An arginine on a strand of this Planctomycetia acylphosphatase offers a binder two things to hold: its backbone for hydrogen bonds and its long side chain for packing. The site runs from that strand across to a neighbouring helix, and the binder is an antibody Fv. All structures and effects on binding here are computed estimates, not measurements.

Target: MNMSEKIRVKAIYNGTVQGVGFRATTAMLAENAGVTGTVRNLPDGSVELVAEGWPGDVDAYLDRIAEQLRHRIDTVDLRRGPATDEFDRFRIAY

Starting design: VH: QVQLVQSGAEVQKPGASVKVSCKASGYTLTYYEINWVRQATGQGLEWMGWMIFVISLPGYAQKFQGRVTLTRNTSISTAYMELTSLRSEDTAVYYCATIELDEENPHKYFQYWGQGTLVTVSS VL: DIQLTQSPSSLSASVGDSVTITCRASQGINNELAWYQQRPGKVPEVLIYAASTLQSGVPSRFSGSGSGTDFTLTISSLQPEDVATYYCQKLNNIPYTFGQGTRLEIK

A model of the two together, with the target as the first chain:
């Protein structure tokens, strides 16, 4: 029996994603989305998103990010795994 | 039992368009890459493009940029490939194939393939 | 873009033989190379990924080796069902380019 149905997604966004309000938009979209996690800039110019929550909530959240920020995103490396429950809210990390 | 089921064969005239569907049977495509590959009769495999299913983020081979469009419908676990301005050299079998986006296995390979869809372009 | 060159383009061998197919990338791709088998009239199926990892259910007579630019697929003790075209594919990043293919026949 699966002890948790919650998932974790790690996404690395590449493109014109730093210095353009990407992290702020991502955090705003996380409000009332049922997700916890972090978003941060990486040294190579990419943005890392980690999101945890119920599968439907995480899927919808990722889709809204893509809808709103598609023009900034060239590629994404996206991986799914089991939730760790390490987050109590969604935060911008540094 | 995991399967990818593609739409049936198409016959088209030069200048027309074709849209091929690829539906997952027995599972959802949510955390998969969907890749499209074609093969003309007696020829090799040619990669056309890819999309991350959950967010509909497509990418295309340079050869097909501007003629191919990849879309999906999440509610029915179905991906679509549309090819426009068809020419006789577009006659081929078109395959969808998937890569699972799993953090435990970082290596990519096309694990599941659809049965193929023959598209014939003739005047 | 990185090109993949397979050799030979075709070969003919006898049951029980050992055959080797090579794939050369025009630039380094680390170990991100897969090998596929396409039997006549069938869809392609993965044999090997990450250059040398055998896919579950694939007979151990298939093996892969190499890294960087030079890769090989070896079929030891060739069987009649191994009649197929074999393709290499790079997957380090897009485009996920295929080699031209190697057609294997049994004499």
């Amino acid at each position: 029996m699966n002890m948790s149905e919650k998932i974790r997604v790690k996404a690395i966004y590449n493109g014109t994603v730093q210095g353009v309000g990407f992290r702020a938009t991502t955090a705003m979209l996380a409000e009332n989305a049922g997700v916890t996690g972090t978003v941060r800039n990486l040294p190579d110019g990419s943005v890392e998103l980690v999101a945890e929550g119920w599968p439907g909530d995480v899927d919808a959240y990722l889709d809204r990010i893509a809808e709103q920020l598609r023009h900034r995103i060239d590629t994404v490396d996206l991986r799914r795994g089991p939730a760790t429950d390490e987050f109590d809210r969604f935060r911008i990390a540094y | 039992q995991v399967q990818l089921v593609q739409s049936g064969a198409e016959v088209q005239k030069p200048g027309a368009s074709v849209k091929v569907s690829c539906k997952a049977s027995g599972y959802t495509l949510t955390y998969y890459e969907i890749n499209w590959v074609r093969q003309a009769t007696g020829q090799g495999l040619e990669w056309m493009g890819w999309m991350i299913f959950v967010i509909s983020l497509p990418g295309y081979a340079q050869k097909f940029q501007g003629r191919v469009t990849l879309t999906r419908n999440t509610s029915i676990s179905t991906a679509y490939m549309e090819l426009t301005s068809l020419r006789s050299e577009d006659t081929a079998v078109y395959y969808c194939a998937t890569i699972e986006l799993d953090e435990e296995n970082p290596h990519k390979y096309f694990q599941y393939w659809g049965q193929g869809t023959l598209v014939t372009v003739s005047s | 873009d990185i090109q993949l060159t397979q050799s030979p383009s075709s070969l003919s061998a006898s049951v029980g033989d050992s055959v080797t197919i090579t794939c050369r990338a025009s630039q380094g791709i680390n170990n991100e190379l897969a090998w596929y088998q396409q039997r006549p009239g069938k869809v392609p199926e993965v044999l090997i990924y990450a250059a040398s990892t055998l896919q579950s259910g694939v007979p151990s007579r298939f093996s892969g080796s190499g890294s960087g630019t030079d890769f090989t697929l070896t079929i030891s003790s060739l069987q009649p069902e191994d009649v197929a075209t074999y393709y290499c594919q790079k997957l380090n990043n897009i485009p996920y380019t295929f080699g031209q293919g190697t057609r294997l026949e049994i004499k």

Numbering is sequential along each chain, and every mutation is in the heavy chain. At the start, heavy-chain Y31 in CDR-H1 packs on target I7, V9, D59, L62, L78 and R80, and hydrogen-bonds to D59. CDR-H2 reaches the target's helix and V76, while CDR-H3 lies along target L78 to R80.

## Candidate 1: I52Y

The predicted change in binding for I52Y is a large decrease. Heavy-chain I52 in CDR-H2 packs on target V76, but with tyrosine the complex has no reliable pose. The longer, rigid ring probably does not fit where the compact isoleucine sits.

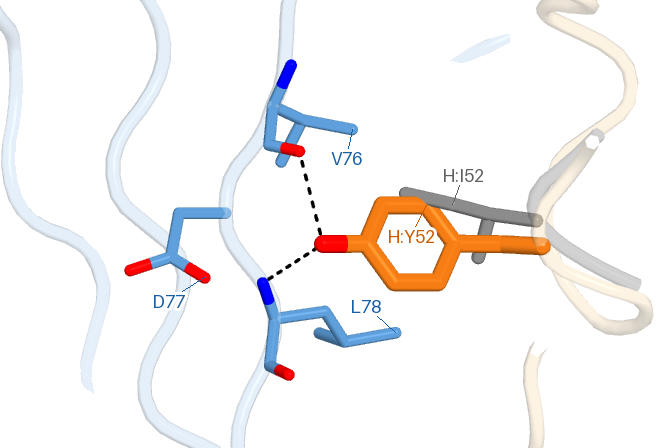
Heavy-chain I52Y near target V76, D77 and L78, with the old side chain gray, the new one orange and target residues blue. Here and below, any dashes link polar atoms that lie close in one sampled model; the description keeps to bonds found in a majority of the models.

## Candidate 2: E100R/L101Q

Predicted affinity following E100R/L101Q turns out far lower. In CDR-H3, E100 only grazes target R79, while L101 packs on target L78 and pairs its backbone with R80. The mutant cannot be placed with confidence. Positive charge near R79 or lost hydrophobic packing could each be responsible.

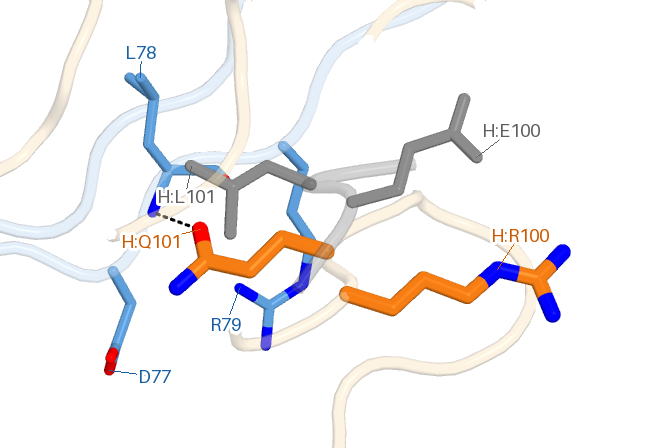
Heavy-chain E100R/L101Q beside target D77, L78 and R79.

## Candidate 3: S56N/D102T

With S56N/D102T, modelled binding is about the same, and the running best stays. Heavy-chain N56 keeps serine's backbone hydrogen bond to target R70, and T102 brushes target R79 and R80 as the aspartate does. Heavy-chain Y31 loses its packing on target D59. Neither mutated position seems to rely much on its original side chain.

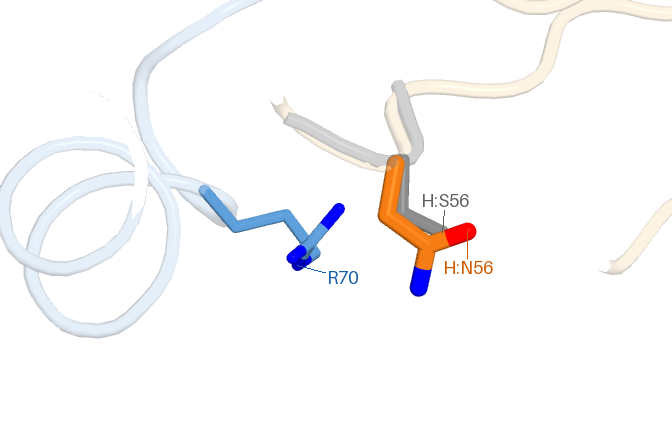
Heavy-chain S56N with target R70.

## Candidate 4: V54S

The likely effect of V54S is that predicted binding gets much weaker. Heavy-chain V54 in CDR-H2 packs against D59 on the target's helix, and serine leaves the pose uncertain. Although aspartate is polar, valine's bulk appears more useful here than a hydroxyl.

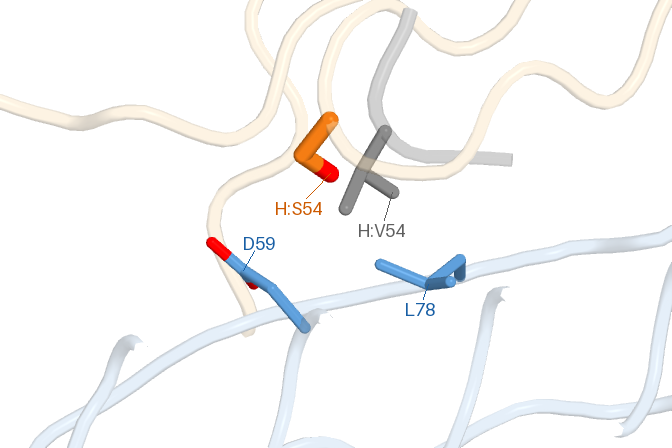
Heavy-chain V54S near target D59 and L78.

## Candidate 5: V54S/L57M

For V54S/L57M, the computed change in binding is a decrease. The mutations replace the CDR-H2 residues that rest on target D59 and V76, and no dependable pose emerges. The drop is smaller than for V54S alone, so methionine may compensate in part, though no contacts show how.

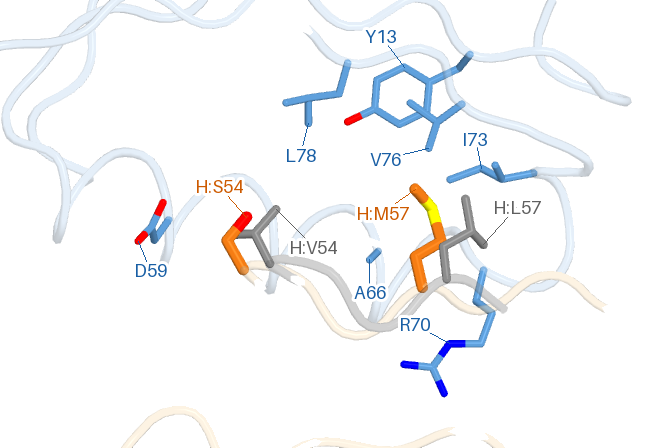
Heavy-chain V54S/L57M among target residues including D59, A66, I73 and V76.

## Candidate 6: D102E/E103T

Affinity following D102E/E103T is predicted to be far lower. Heavy-chain D102 is peripheral, but E103 makes a backbone-to-backbone hydrogen bond with target R80. The mutant's placement is unresolved, and the original contacts do not explain why such a bond should need either side chain.

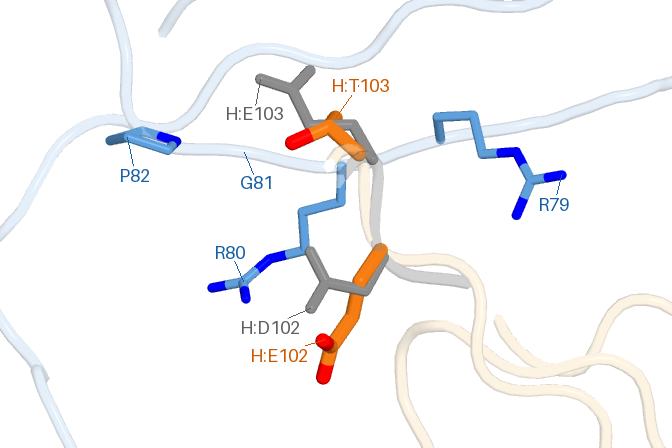
Heavy-chain D102E/E103T along target R79, R80, G81 and P82.

## Candidate 7: E103L

As for E103L, predicted binding is essentially unaffected, and the mutation is not kept. Leucine retains the backbone bond to target R80 and adds packing on R8, K10, R79, R80 and G81. Heavy-chain L57 and K108 also gain packing on target R70 and R79, respectively. The new packing may merely offset the loss of an acid near basic residues.

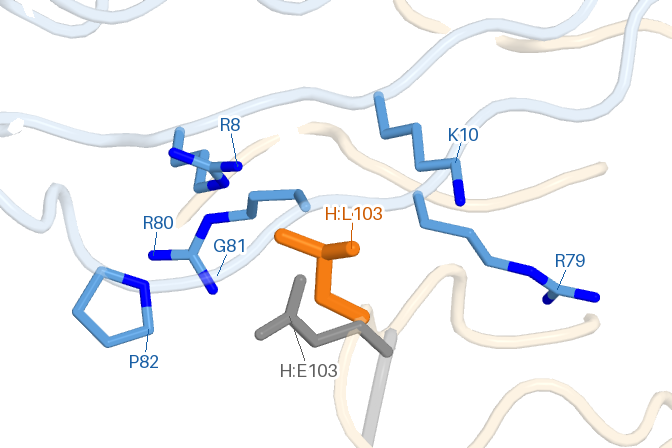
Heavy-chain E103L beside target R8, K10 and R79 to P82.

## Candidate 8: P106D

The expected effect of P106D is much weaker binding. Heavy-chain P106 hydrogen-bonds through its backbone to target R79, and aspartate yields no trustworthy pose. An acid looks suited to an arginine, but proline's rigidity probably matters more by holding CDR-H3 in shape.

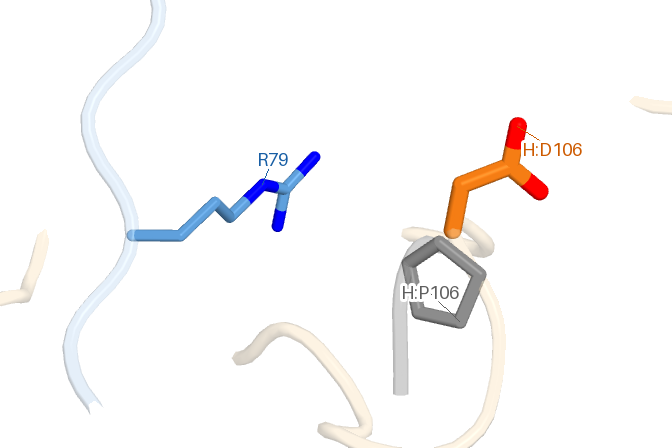
Heavy-chain P106D near target R79, overlaid on the earlier design's pose.

## Candidate 9: L57M/E103I

The predicted change in binding for L57M/E103I is an increase, making this the running best. Where heavy-chain L57 packs on target V76, the longer methionine also reaches A66 and I73. Heavy-chain I103 keeps the backbone bond to target R80 and packs on R8, R79, R80 and G81. Isoleucine favors an extended backbone and can lie against the carbon stems of arginines, which may help. Neither mutation is tested alone, so the credit belongs to the pair.

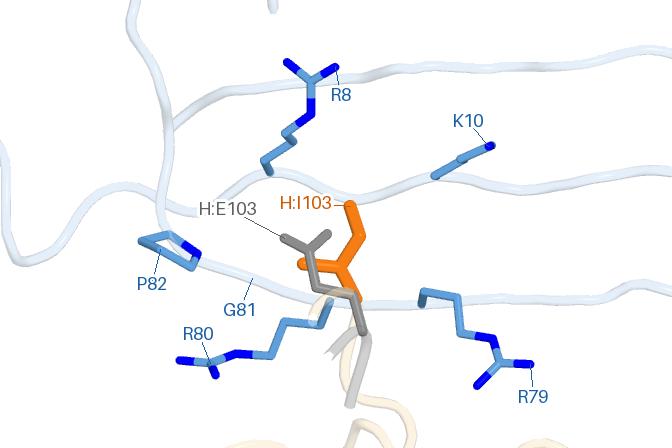
Heavy-chain E103I beside target R8, K10 and R79 to P82.

## Candidate 10: L101Y/D102Y

Computed affinity following L101Y/D102Y turns out far lower than the running best's. Heavy-chain L101 normally packs on target L78 and bonds to the R80 backbone, with D102 at the margin. The mutant has no convincing pose, perhaps because adjacent aromatic rings crowd the strand pairing.

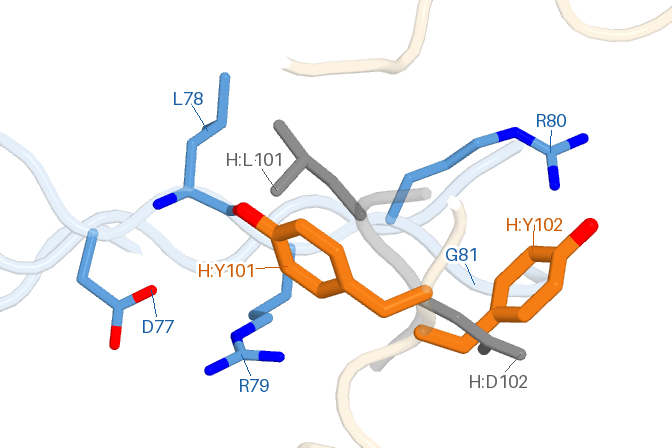
Heavy-chain L101Y/D102Y along target D77 to G81, overlaid on the earlier design's pose.

## Candidate 11: Y31H/I103P

With Y31H/I103P, predicted binding suffers badly, and the pose becomes unreliable. Histidine is shorter and more polar than heavy-chain Y31, so it may neither fill the hydrophobic patch nor reach target D59. Proline at heavy-chain 103 lacks an amide hydrogen, which could disrupt pairing with target R80. Either might suffice.

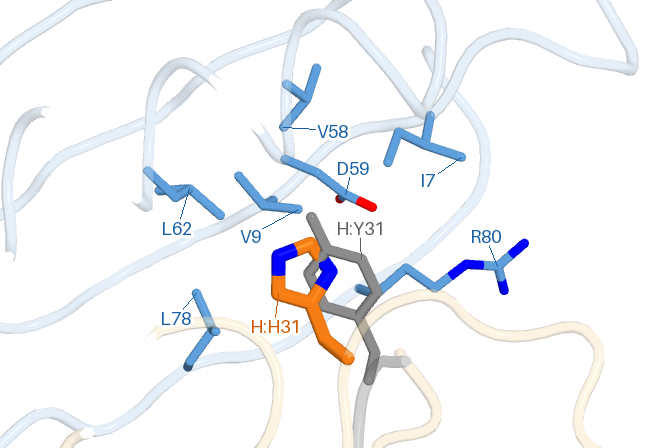
Heavy-chain Y31H among target I7, V9, D59, L62, L78 and R80, overlaid on the earlier design's pose.

## Candidate 12: Y31V/P106N

The likely effect of Y31V/P106N is that modelled binding gets far weaker. Valine lacks heavy-chain Y31's broad ring and its hydroxyl for target D59, while asparagine removes the proline constraint beside target R79. No firm pose results. Since P106D alone is also unfavorable, the loss cannot be assigned to position 31.

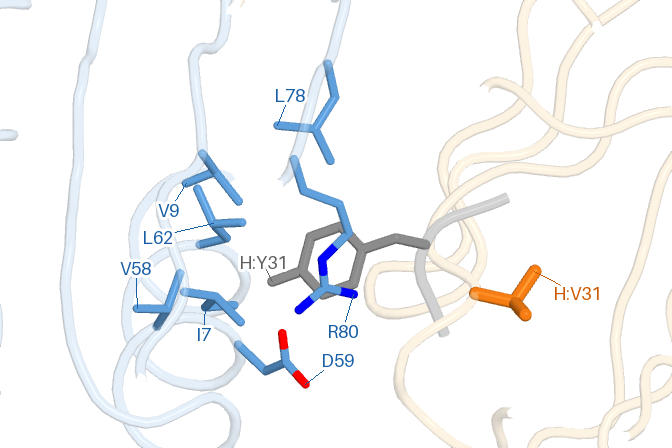
Heavy-chain Y31V among target I7, V9, D59, L62, L78 and R80.

## Candidate 13: W50N

For W50N, the computed change in binding is a large increase, and it joins L57M/E103I in the running best. Heavy-chain W50 in CDR-H2 only skims target V76, and asparagine makes no persistent target contact. Heavy-chain I55, however, gains a backbone hydrogen bond to target R70. The benefit seems indirect: removing the bulky indole may let the loop settle against the helix.

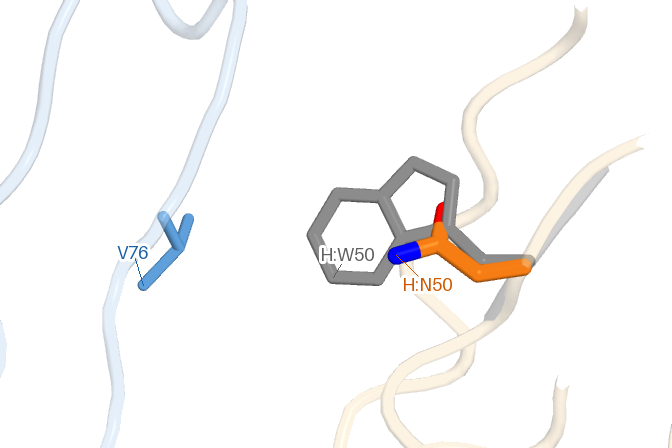
Heavy-chain W50N near target V76.

## Candidate 14: I103G/P106L

Predicted affinity following I103G/P106L turns out far lower. Glycine removes the side chain that packs on target R8 and R79 to G81, and leucine replaces the proline that bonds to R79. Both changes probably loosen CDR-H3, and the complex cannot be confidently placed.

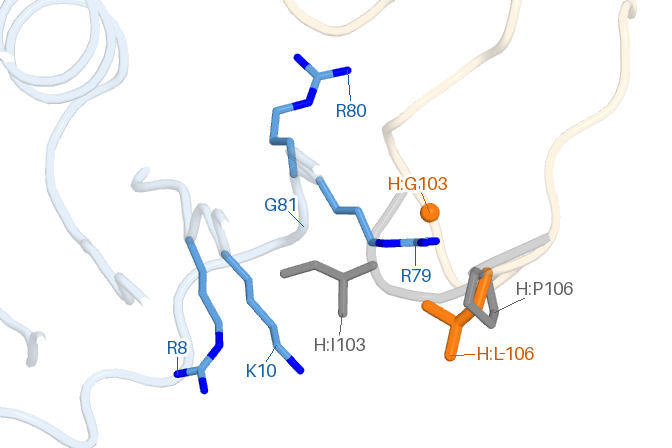
Heavy-chain I103G/P106L near target R8, K10 and R79 to G81, overlaid on the earlier design's pose.

## Candidate 15: I52M

With I52M, modelled binding suffers. Methionine keeps isoleucine's packing on target V76 and extends to L78, but heavy-chain I55 loses its packing on target A66 and its backbone bond to R70. As with tyrosine, a longer side chain seems to fit poorly, here perhaps nudging CDR-H2 off the helix.

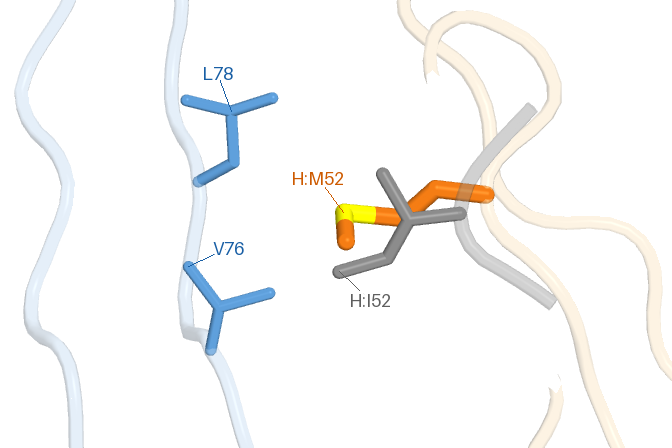
Heavy-chain I52M with target V76 and L78.

## What the target asks for

The best design overall is candidate 13, carrying heavy-chain W50N/L57M/E103I. It has a confidently modelled interface and is predicted to bind far better than the start.

Final design: VH: QVQLVQSGAEVQKPGASVKVSCKASGYTLTYYEINWVRQATGQGLEWMGNMIFVISMPGYAQKFQGRVTLTRNTSISTAYMELTSLRSEDTAVYYCATIELDIENPHKYFQYWGQGTLVTVSS VL: DIQLTQSPSSLSASVGDSVTITCRASQGINNELAWYQQRPGKVPEVLIYAASTLQSGVPSRFSGSGSGTDFTLTISSLQPEDVATYYCQKLNNIPYTFGQGTRLEIK

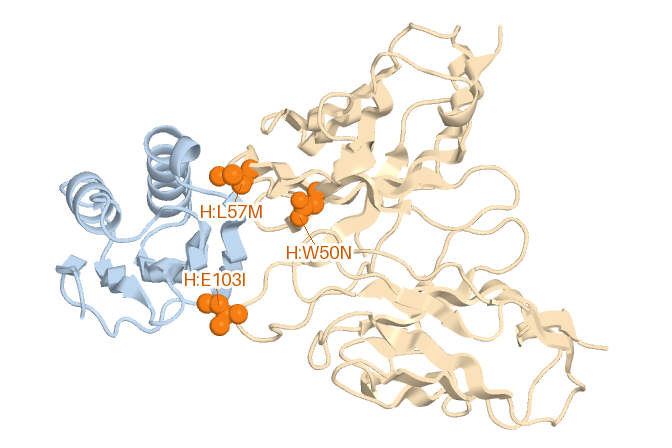
The final complex, with the target pale blue, the binder pale orange and side chains that differ from the start as orange spheres.

The predictions favor an interface carried by the heavy chain, with no light-chain contacts evident. Y31 covers the hydrophobic patch around target I7, V9, L62 and L78 and bonds to D59. It is worth keeping, although its replacements are only tested in pairs.

In CDR-H2, they favor compact, branched hydrophobes at heavy-chain 52 and 54, against target V76 and D59, and asparagine over tryptophan at 50. Heavy-chain I55 packs on target L62 and A66, the backbones of 55 and 56 hold target R70, and M57 covers target I73 and V76.

In CDR-H3, they favor leucine at 101 and, together with M57, isoleucine at 103, both pairing with the target R80 backbone. The backbones of heavy-chain N105 and P106 engage target R79.

The changes to avoid, on these predictions, are lengthening heavy-chain 52, putting serine at 54 and replacing P106. Replacing L101, or putting threonine, proline or glycine at 103, also looks risky, on the weaker evidence of paired mutations. Extra contacts alone are no guide to predicted affinity, and they appear to help only while the loops keep their backbone bonds to the target.